# Design review: a nanobody against phosphoenolpyruvate–glycerone phosphotransferase

Target phosphotransferase sequence: MVGLLIVSHSRKAAEGIFELAVQMAGKDHRIVAVGGMEDGSIGTDAIRICQGIKEANDGDGVVILADLGSGILSSQVAIDLLEEDIEVVIADAPILEGAVGAAVQAAIGGTLKEVAEAAEEAKQLSKLM

Starting nanobody sequence: QVQLVESGGGLVQAGGSLRLSCAASGFTSSIAEMAWFRRAPGKEREFVAAIYWGSGSTFYTDSVKGRFTISRDHAKNTVSLQMNSLRPEDTAVYYCAAGTDDIVYGNYGVYWGQGTRVTVSA

Structure prediction before any mutation:
Amino acid sequence: MVGLLIVSHSRKAAEGIFELAVQMAGKDHRIVAVGGMEDGSIGTDAIRICQGIKEANDGDGVVILADLGSGILSSQVAIDLLEEDIEVVIADAPILEGAVGAAVQAAIGGTLKEVAEAAEEAKQLSKLM
Amino acid sequence: QVQLVESGGGLVQAGGSLRLSCAASGFTSSIAEMAWFRRAPGKEREFVAAIYWGSGSTFYTDSVKGRFTISRDHAKNTVSLQMNSLRPEDTAVYYCAAGTDDIVYGNYGVYWGQGTRVTVSA
């Protein structure tokens, strides 16, 4: 199953988005939330992201959803720090809607590419009209 | 306009030192993190060093630990990379990168500089 890593500057935001994504994923999900700095402050932490990638990985790769630009940079740093041969994709997507879409696709057995594409389709969602 | 401008590249003999600098301008909010990446001829871009802007915490790829030092100057919005004990395999174009948390203007991506060339001769 493709893993999903939710990266946010806020621990509470990452956990809340995780909660919603898990509702769509079912019992055997591979979803991990990484939020905030080690001391609980607002920010992103490449070491914690690196650990989150390993935790989410189940042999089929990991898709990352991040909230802000420094979360993207920290995720790129974490991927490059990995010593393990894990295939990782950062989805260019809104973090909440993308995480829900990715979770659904992963739960139905989607490939790494399909799960990342499902996340990225959230860029096209309209909530009005 | 958001700009990252690298400087300090050049030709140096093995065992020598260089100091790279990257000046950031045009950002509407605080920079959260800056990093150096490099691309050697015929290879993919690789991470070199990063620094968190607020805390000053640093990260290095293993091949440069103990030889390279990343540092920041808050007043100038500048990140520097001191490169000591240079080796021919450090030859690459070095790129500065910056991440911001500017949600007001939708700057959710990573900003990249144009790069500065470093050549280390035997």
């Amino acid at each position: 199953m493709v893993g999903l890593l939710i990266v946010s500057h806020s621990r509470k935001a990452a956990e809340g988005i995780f909660e919603l994504a898990v509702q769509m994923a079912g019992k055997d999900h591979r979803i991990v939330a990484v939020g905030g700095m080690e001391d609980g402050s607002i920010g992103t932490d490449a070491i914690r992201i690196c650990q989150g990638i390993k935790e989410a990985n189940d042999g089929d790769g990991v898709v990352i959803l991040a909230d802000l630009g420094s979360g993207i940079l920290s995720s790129q740093v974490a991927i490059d720090l990995l010593e393990e041969d894990i295939e990782v994709v950062i989805a260019d997507a809104p973090i909440l809607e993308g995480a829900v879409g990715a979770a659904v696709q992963a739960a139905i057995g989607g490939t790494l590419k399909e799960v990342a594409e499902a996340a990225e389709e959230a860029k096209q969602l309209s909530k009005l009209m | 306009q958001v700009q990252l401008v690298e400087s300090g590249g050049g030709l140096v003999q093995a065992g020598g030192s260089l100091r790279l600098s990257c000046a950031a301008s045009g950002f509407t909010s605080s920079i959260a993190e800056m990093a150096w990446f490099r691309r050697a001829p015929g290879k993919e871009r690789e991470f070199v060093a990063a620094i968190y802007w607020g805390s000053g915490s640093t990260f290095y790829t293993d091949s440069v630990k103990g030889r390279f030092t990343i540092s920041r100057d808050h007043a100038k919005n500048t990140v520097s990379l001191q490169m000591n004990s240079l080796r021919p395999e450090d030859t690459a174009v070095y790129y500065c990168a910056a991440g911001t948390d500017d949600i007001v203007y939708g700057n959710y991506g990573v900003y990249w500089g144009q790069g500065t060339r470093v050549t280390v001769s035997a």

The site on the target combines a helical stretch from G69 to L81 with neighbouring residues H9, T44 to I47, D67 and L68. In the starting complex, binder E33, A35, F37 and V110 surround target L73, while binder F47 covers target V77, D80 and L81. CDR2 faces target T44 to I47, and CDR3 runs along target L68 to S70.

Every structure and binding effect described here is a computational prediction, not a measurement. Numbering is sequential along each chain, with no antibody scheme applied. Each mutant is made from and compared with the parent sequence, the best design up to that point.

## Y to F at positions 52 and 108

This mutant ranks worse. In the parent, Y52 in CDR2 hydrogen-bonds to target S74 and the backbone of T44 and A46, while Y108 in CDR3 rests on target L68 and pairs with G69 through its backbone. Phenylalanine removes both hydroxyls. The one at 52 seems the likelier loss, but the mutant has no reliable modelled placement to confirm this.

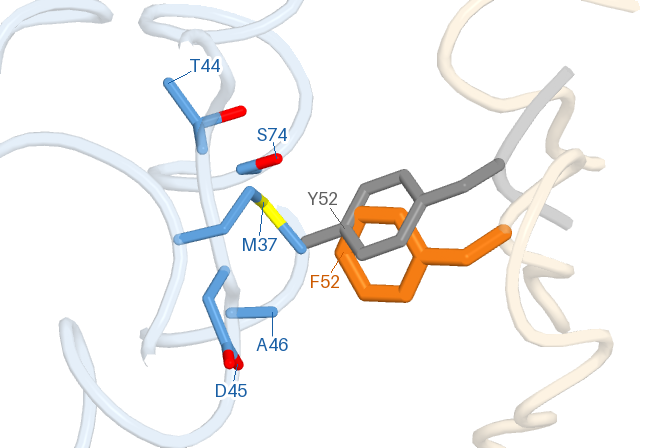
Y to F at position 52, with the old side chain gray, the new one orange, and target M37, T44, D45, A46 and S74 blue. Here and below, any dashes link polar atoms that lie close in one sampled model; some don't hold up in repeat predictions, and the text doesn't count them.

## Y to W at position 52, F to Y at 59, G to K at 99

Predicted binding is about unchanged, so the parent sequence stays. In CDR2, W52 keeps contact with target M37 but loses the tyrosine's hydrogen bonds, and Y59 extends from target I47 to A46 and L81. In CDR3, where glycine only grazed the site, K99 hydrogen-bonds to target T44 and S74. The binder shifts, and its E33 and A35 leave target L73 as W112 arrives. Gains and losses may cancel.

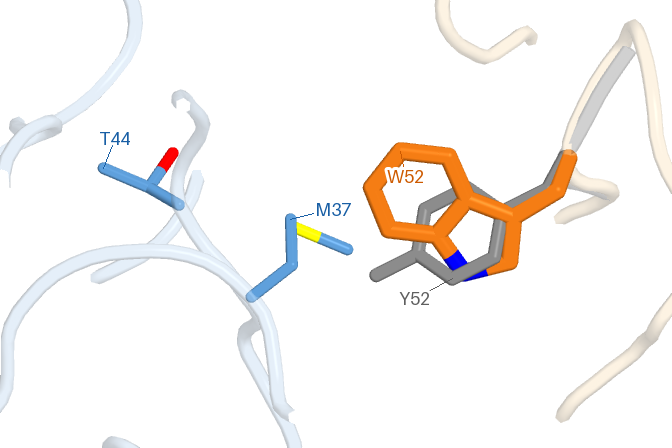
Y to W at position 52 near target M37 and T44, with the parent overlaid on the new pose.

## A to S at position 32, E to D at 33, N to D at 107

These replacements are predicted to bind worse. Of the original residues, only E33 in CDR1 has substantial contacts, touching target L73 and hydrogen-bonding to S74. The shorter aspartate may cover that leucine less well, though the mutant's position is uncertain and no replacement is isolated.

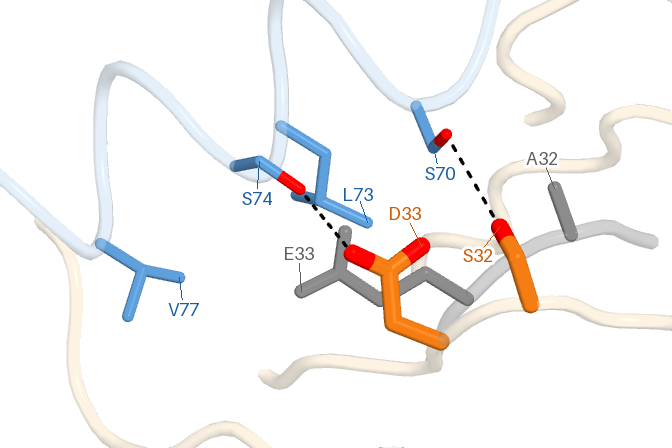
E to D at position 33 and A to S at 32, with target S70, L73, S74 and V77.

## E to D at position 33, V to G at 110

The pair ranks worse. Besides shortening residue 33, it removes the CDR3 valine side chain that lies against target I72 and L73. Less nonpolar cover on this helix is a plausible cause, but no dependable complex emerges.

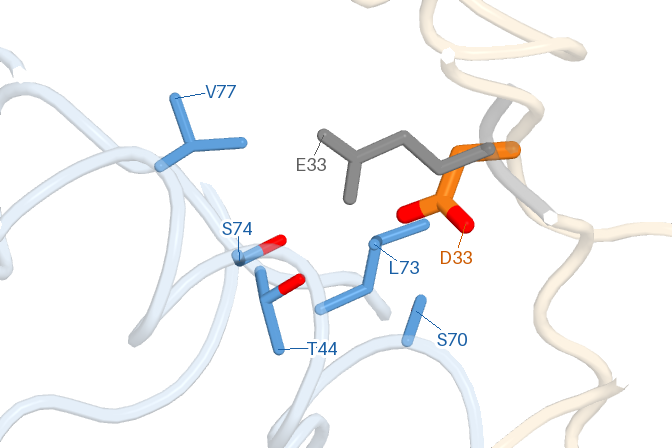
E to D at position 33, with target T44, S70, L73, S74 and V77.

## I to P at position 103, Y to K at 108

This CDR3 mutant ranks better and becomes the parent sequence. Both original residues lean on target L68, whereas P103 only brushes it and K108 has no lasting contact, giving up the backbone bond to target G69. Binder D101 also loses its hydrogen bonds to target H9 and S70. The contacts do not explain the gain, although proline might favourably restrict the loop.

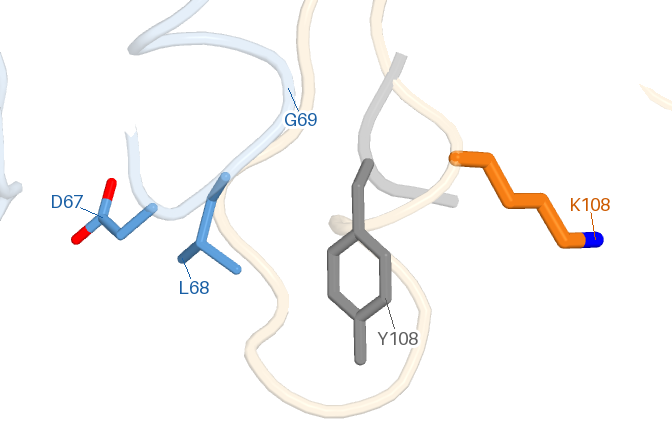
Y to K at position 108, with target D67, L68 and G69.

## A to R at position 32, V to Y at 110

Predicted binding is far worse. The parent's A32 in CDR1 skims target S70, and its V110 fits against target I72 and L73. Either larger side chain could crowd the helix, an inference made without a trustworthy model of the new contacts.

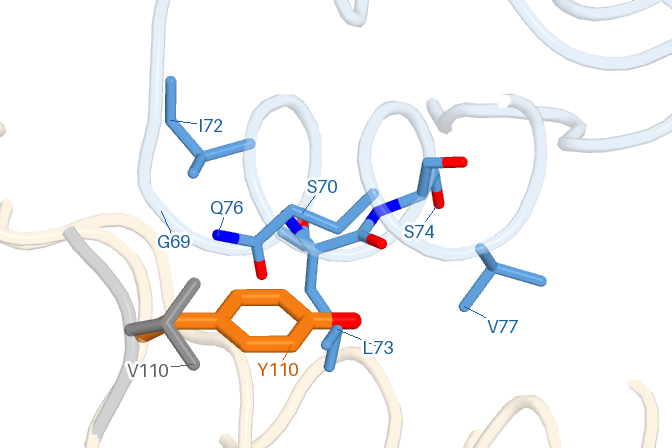
V to Y at position 110, overlaid on the parent's pose, with target G69, S70, I72, L73 and neighbours.

## Y to R at position 52, D to E at 102, N to Y at 107

The mutant ranks far worse and cannot be placed with confidence. In this parent, Y52 hydrogen-bonds to the backbone of target T44, while D102 and N107 in CDR3 make little or no contact. Exchanging that ring for a flexible cation may be costly, but the CDR3 replacements could contribute too.

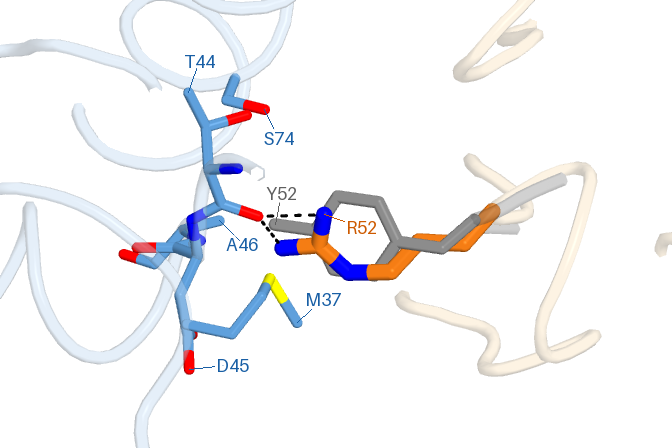
Y to R at position 52, with target M37, T44, D45, A46 and S74.

## D to N at position 102

On its own, this CDR3 replacement ranks worse. Both residues merely graze target L68, so contacts offer no explanation. Because their shapes are similar, the negative charge may matter, perhaps for loop conformation or longer-range electrostatics.

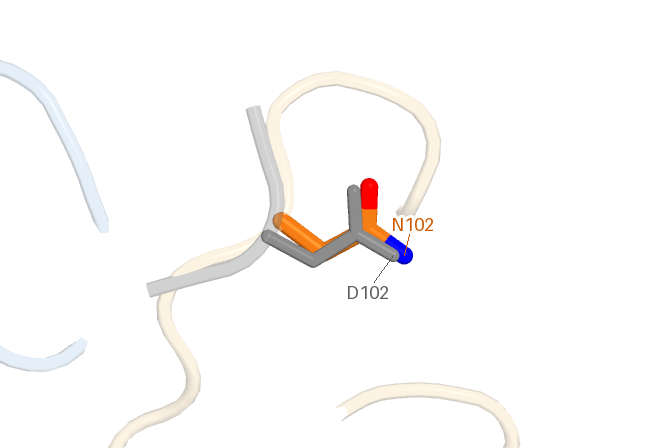
D to N at position 102, with no target residue near enough to draw.

## E to I at position 33, S to N at 57, V to I at 110

The combination is predicted to bind better, and all three replacements carry forward. I33 gives up glutamate's hydrogen bond to target S74 and sits against S70 and L73. I110 keeps valine's contacts with target I72 and L73, while position 57 in CDR2 remains unengaged.

Elsewhere, binder Y52 trades its bond to target T44 for one to S74, binder F59 gains target V77 and L81, and binder F47 loses target L81 and its bond to D80. More hydrophobic surroundings for target L73 may explain the gain, but neither isoleucine can be credited alone.

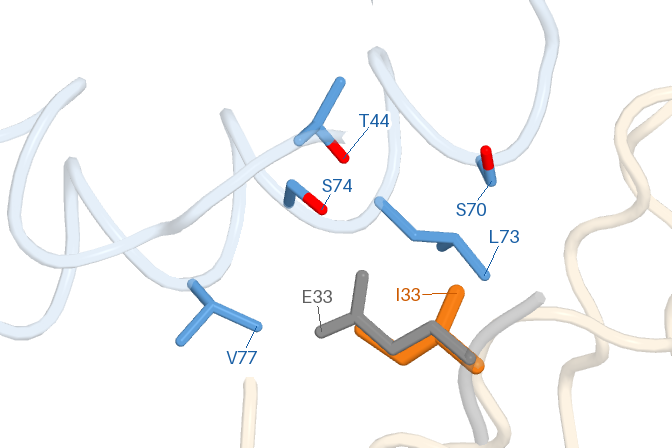
E to I at position 33, with target T44, S70, L73, S74 and V77.

## A to R at position 50, D to E at 101, P to Q at 103

Together these rank far worse. All three parent residues make only glancing contact: A50 in CDR2 with target V77, D101 with target H9 and S70, and P103 with target L68. Arginine may be too large and charged beside that valine, though the mutant yields no credible bound arrangement to check.

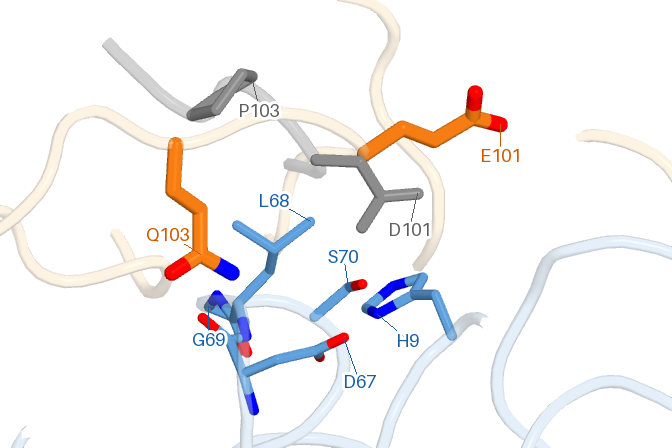
P to Q at position 103 and D to E at 101, overlaid on the parent's pose, with target H9 and D67 to S70.

## N to L at position 107

This single CDR3 replacement ranks better and joins the parent sequence. Asparagine has no stable target contact, but leucine settles against target L68, and neighbouring binder G106 gains a backbone hydrogen bond with target G69. The pairing of two nonpolar leucines probably helps hold the loop against the site.

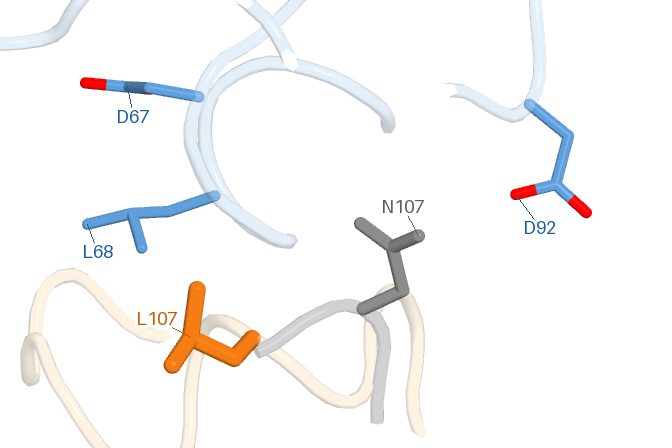
N to L at position 107, with target D67, L68 and D92.

## D to N at position 102, Y to S at 105

The mutant is predicted to bind worse. Residue 102 moves from brushing target L68 to brushing H9, and residue 105, also in CDR3, has no persistent contact in either form. New backbone bonds, from binder T100 to target H9 and binder K108 to target G69, leave the decline unexplained. It does agree with the earlier result for N102 alone.

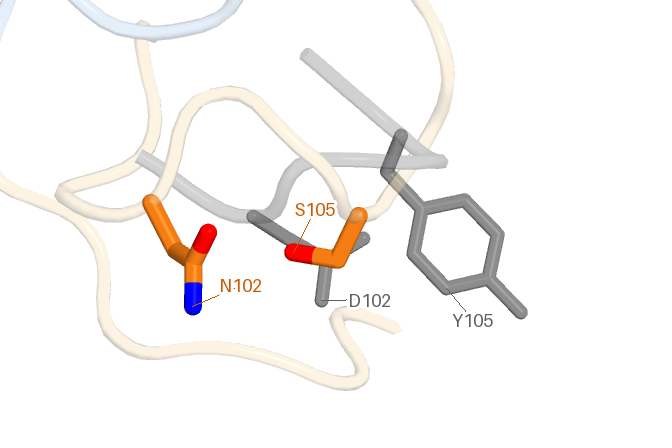
D to N at position 102 and Y to S at 105, with no target residue near enough to draw.

## Y to L at position 52, T to Y at 100, P to F at 103

These replacements rank worse. L52 loses tyrosine's hydrogen bonds to target A46 and S74 and scarcely reaches M37 and T44. In CDR3, Y100 preserves the backbone bonds to target S70, and F103 makes fuller contact with target L68. Framework T61 of the binder also loses a hydrogen bond to target D80. The lost polar contacts may outweigh the added packing.

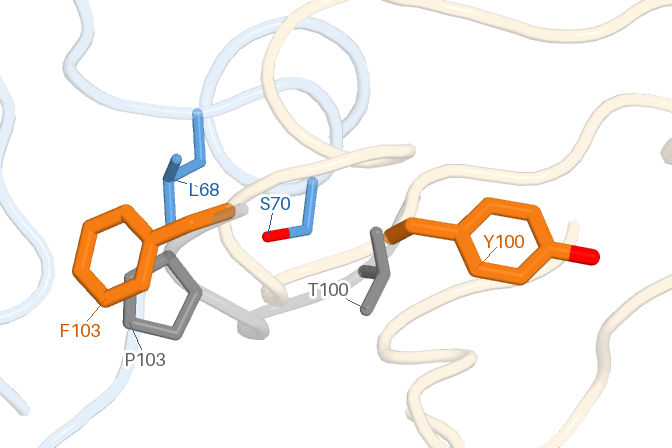
T to Y at position 100 and P to F at 103, with target L68 and S70.

## T to E at position 100, D to Y at 102, G to I at 109

This CDR3 mutant is predicted to bind far worse. The parent's T100 bonds through its backbone to target S70, D102 grazes target L68, and G109 lies just against target G69 and I72. Bulk at 109 or the loss of aspartate at 102 could disturb the loop, but the new contacts are unresolved.

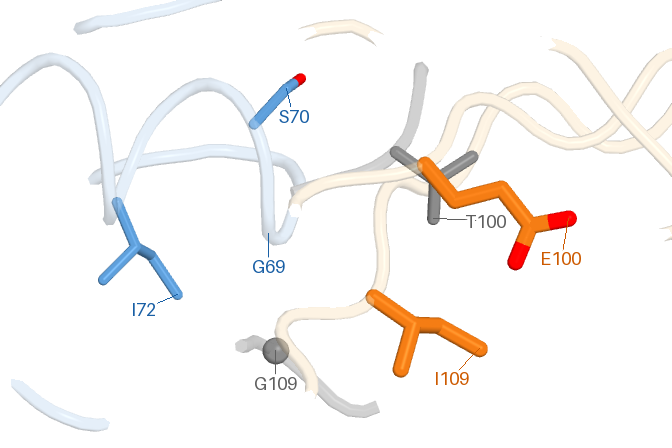
T to E at position 100 and G to I at 109, overlaid on the parent's pose, with target G69, S70 and I72.

## F to I at position 59, G to T at 99, P to Y at 103

The result ranks far worse. F59 spans target I47, V77 and L81, whereas I59 retains only L81. T99 presses on target G69, S70 and L73, and Y103 on target L68, where their predecessors hardly touched. However, binder T100 loses its backbone pairing with target S70, binder A35 and T61 lose contacts, and binder D62 approaches the like-charged target E83. Reduced aromatic cover and a displaced CDR3 may both contribute.

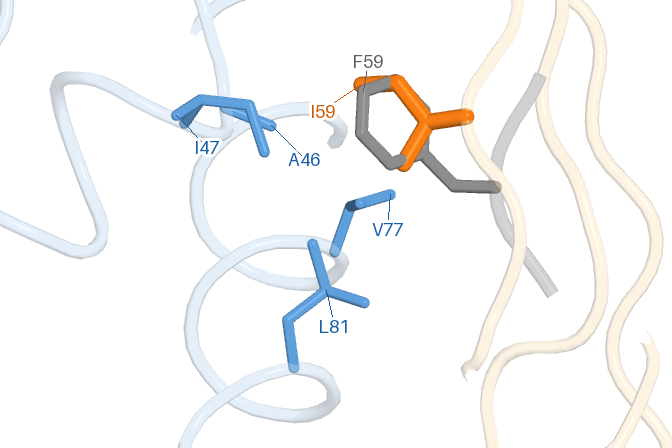
F to I at position 59, with target A46, I47, V77 and L81.

## The resulting design and what the predictions favor

The best design carries I33, N57, P103, L107, K108 and I110. It ranks far better than the start, and its predicted interface is moderately confident.

Final sequence: QVQLVESGGGLVQAGGSLRLSCAASGFTSSIAIMAWFRRAPGKEREFVAAIYWGSGNTFYTDSVKGRFTISRDHAKNTVSLQMNSLRPEDTAVYYCAAGTDDPVYGLKGIYWGQGTRVTVSA

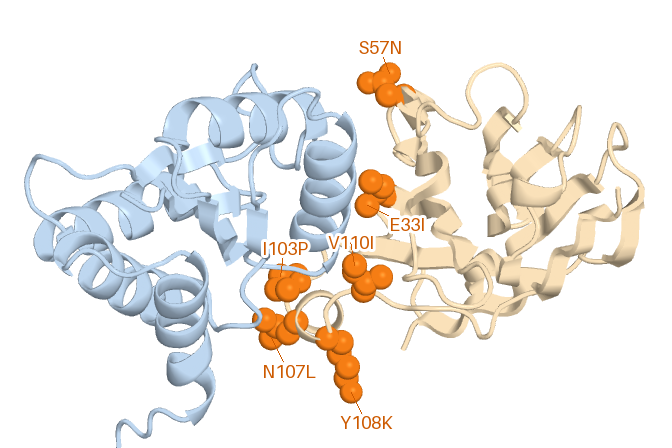
The final complex, with the target pale blue, the binder pale orange, and side chains that differ from the start as orange spheres.

The predictions favor nonpolar cover along the target helix: binder I33, A35, F37 and I110 around target L73, and aromatic F47 and F59 over target V77. Leucine at binder position 107, against target L68, is the only gain traced to a single replacement.

Around that core, they favor tyrosine at binder position 52, bonding to target A46 and S74, and a CDR3 whose backbone meets target G69 and S70 through G106 and T100. Binder T61 and D101 add hydrogen bonds to target D80 and S70, respectively. Aspartate is preferred to asparagine at 102 despite its scant contact.

The predictions argue against aspartate at binder position 33, glycine or tyrosine at 110, nonaromatic residues at 52 and 59, and bulky ones at 32, 50 and 109. These cautions are provisional, since each comes from mutants with several replacements.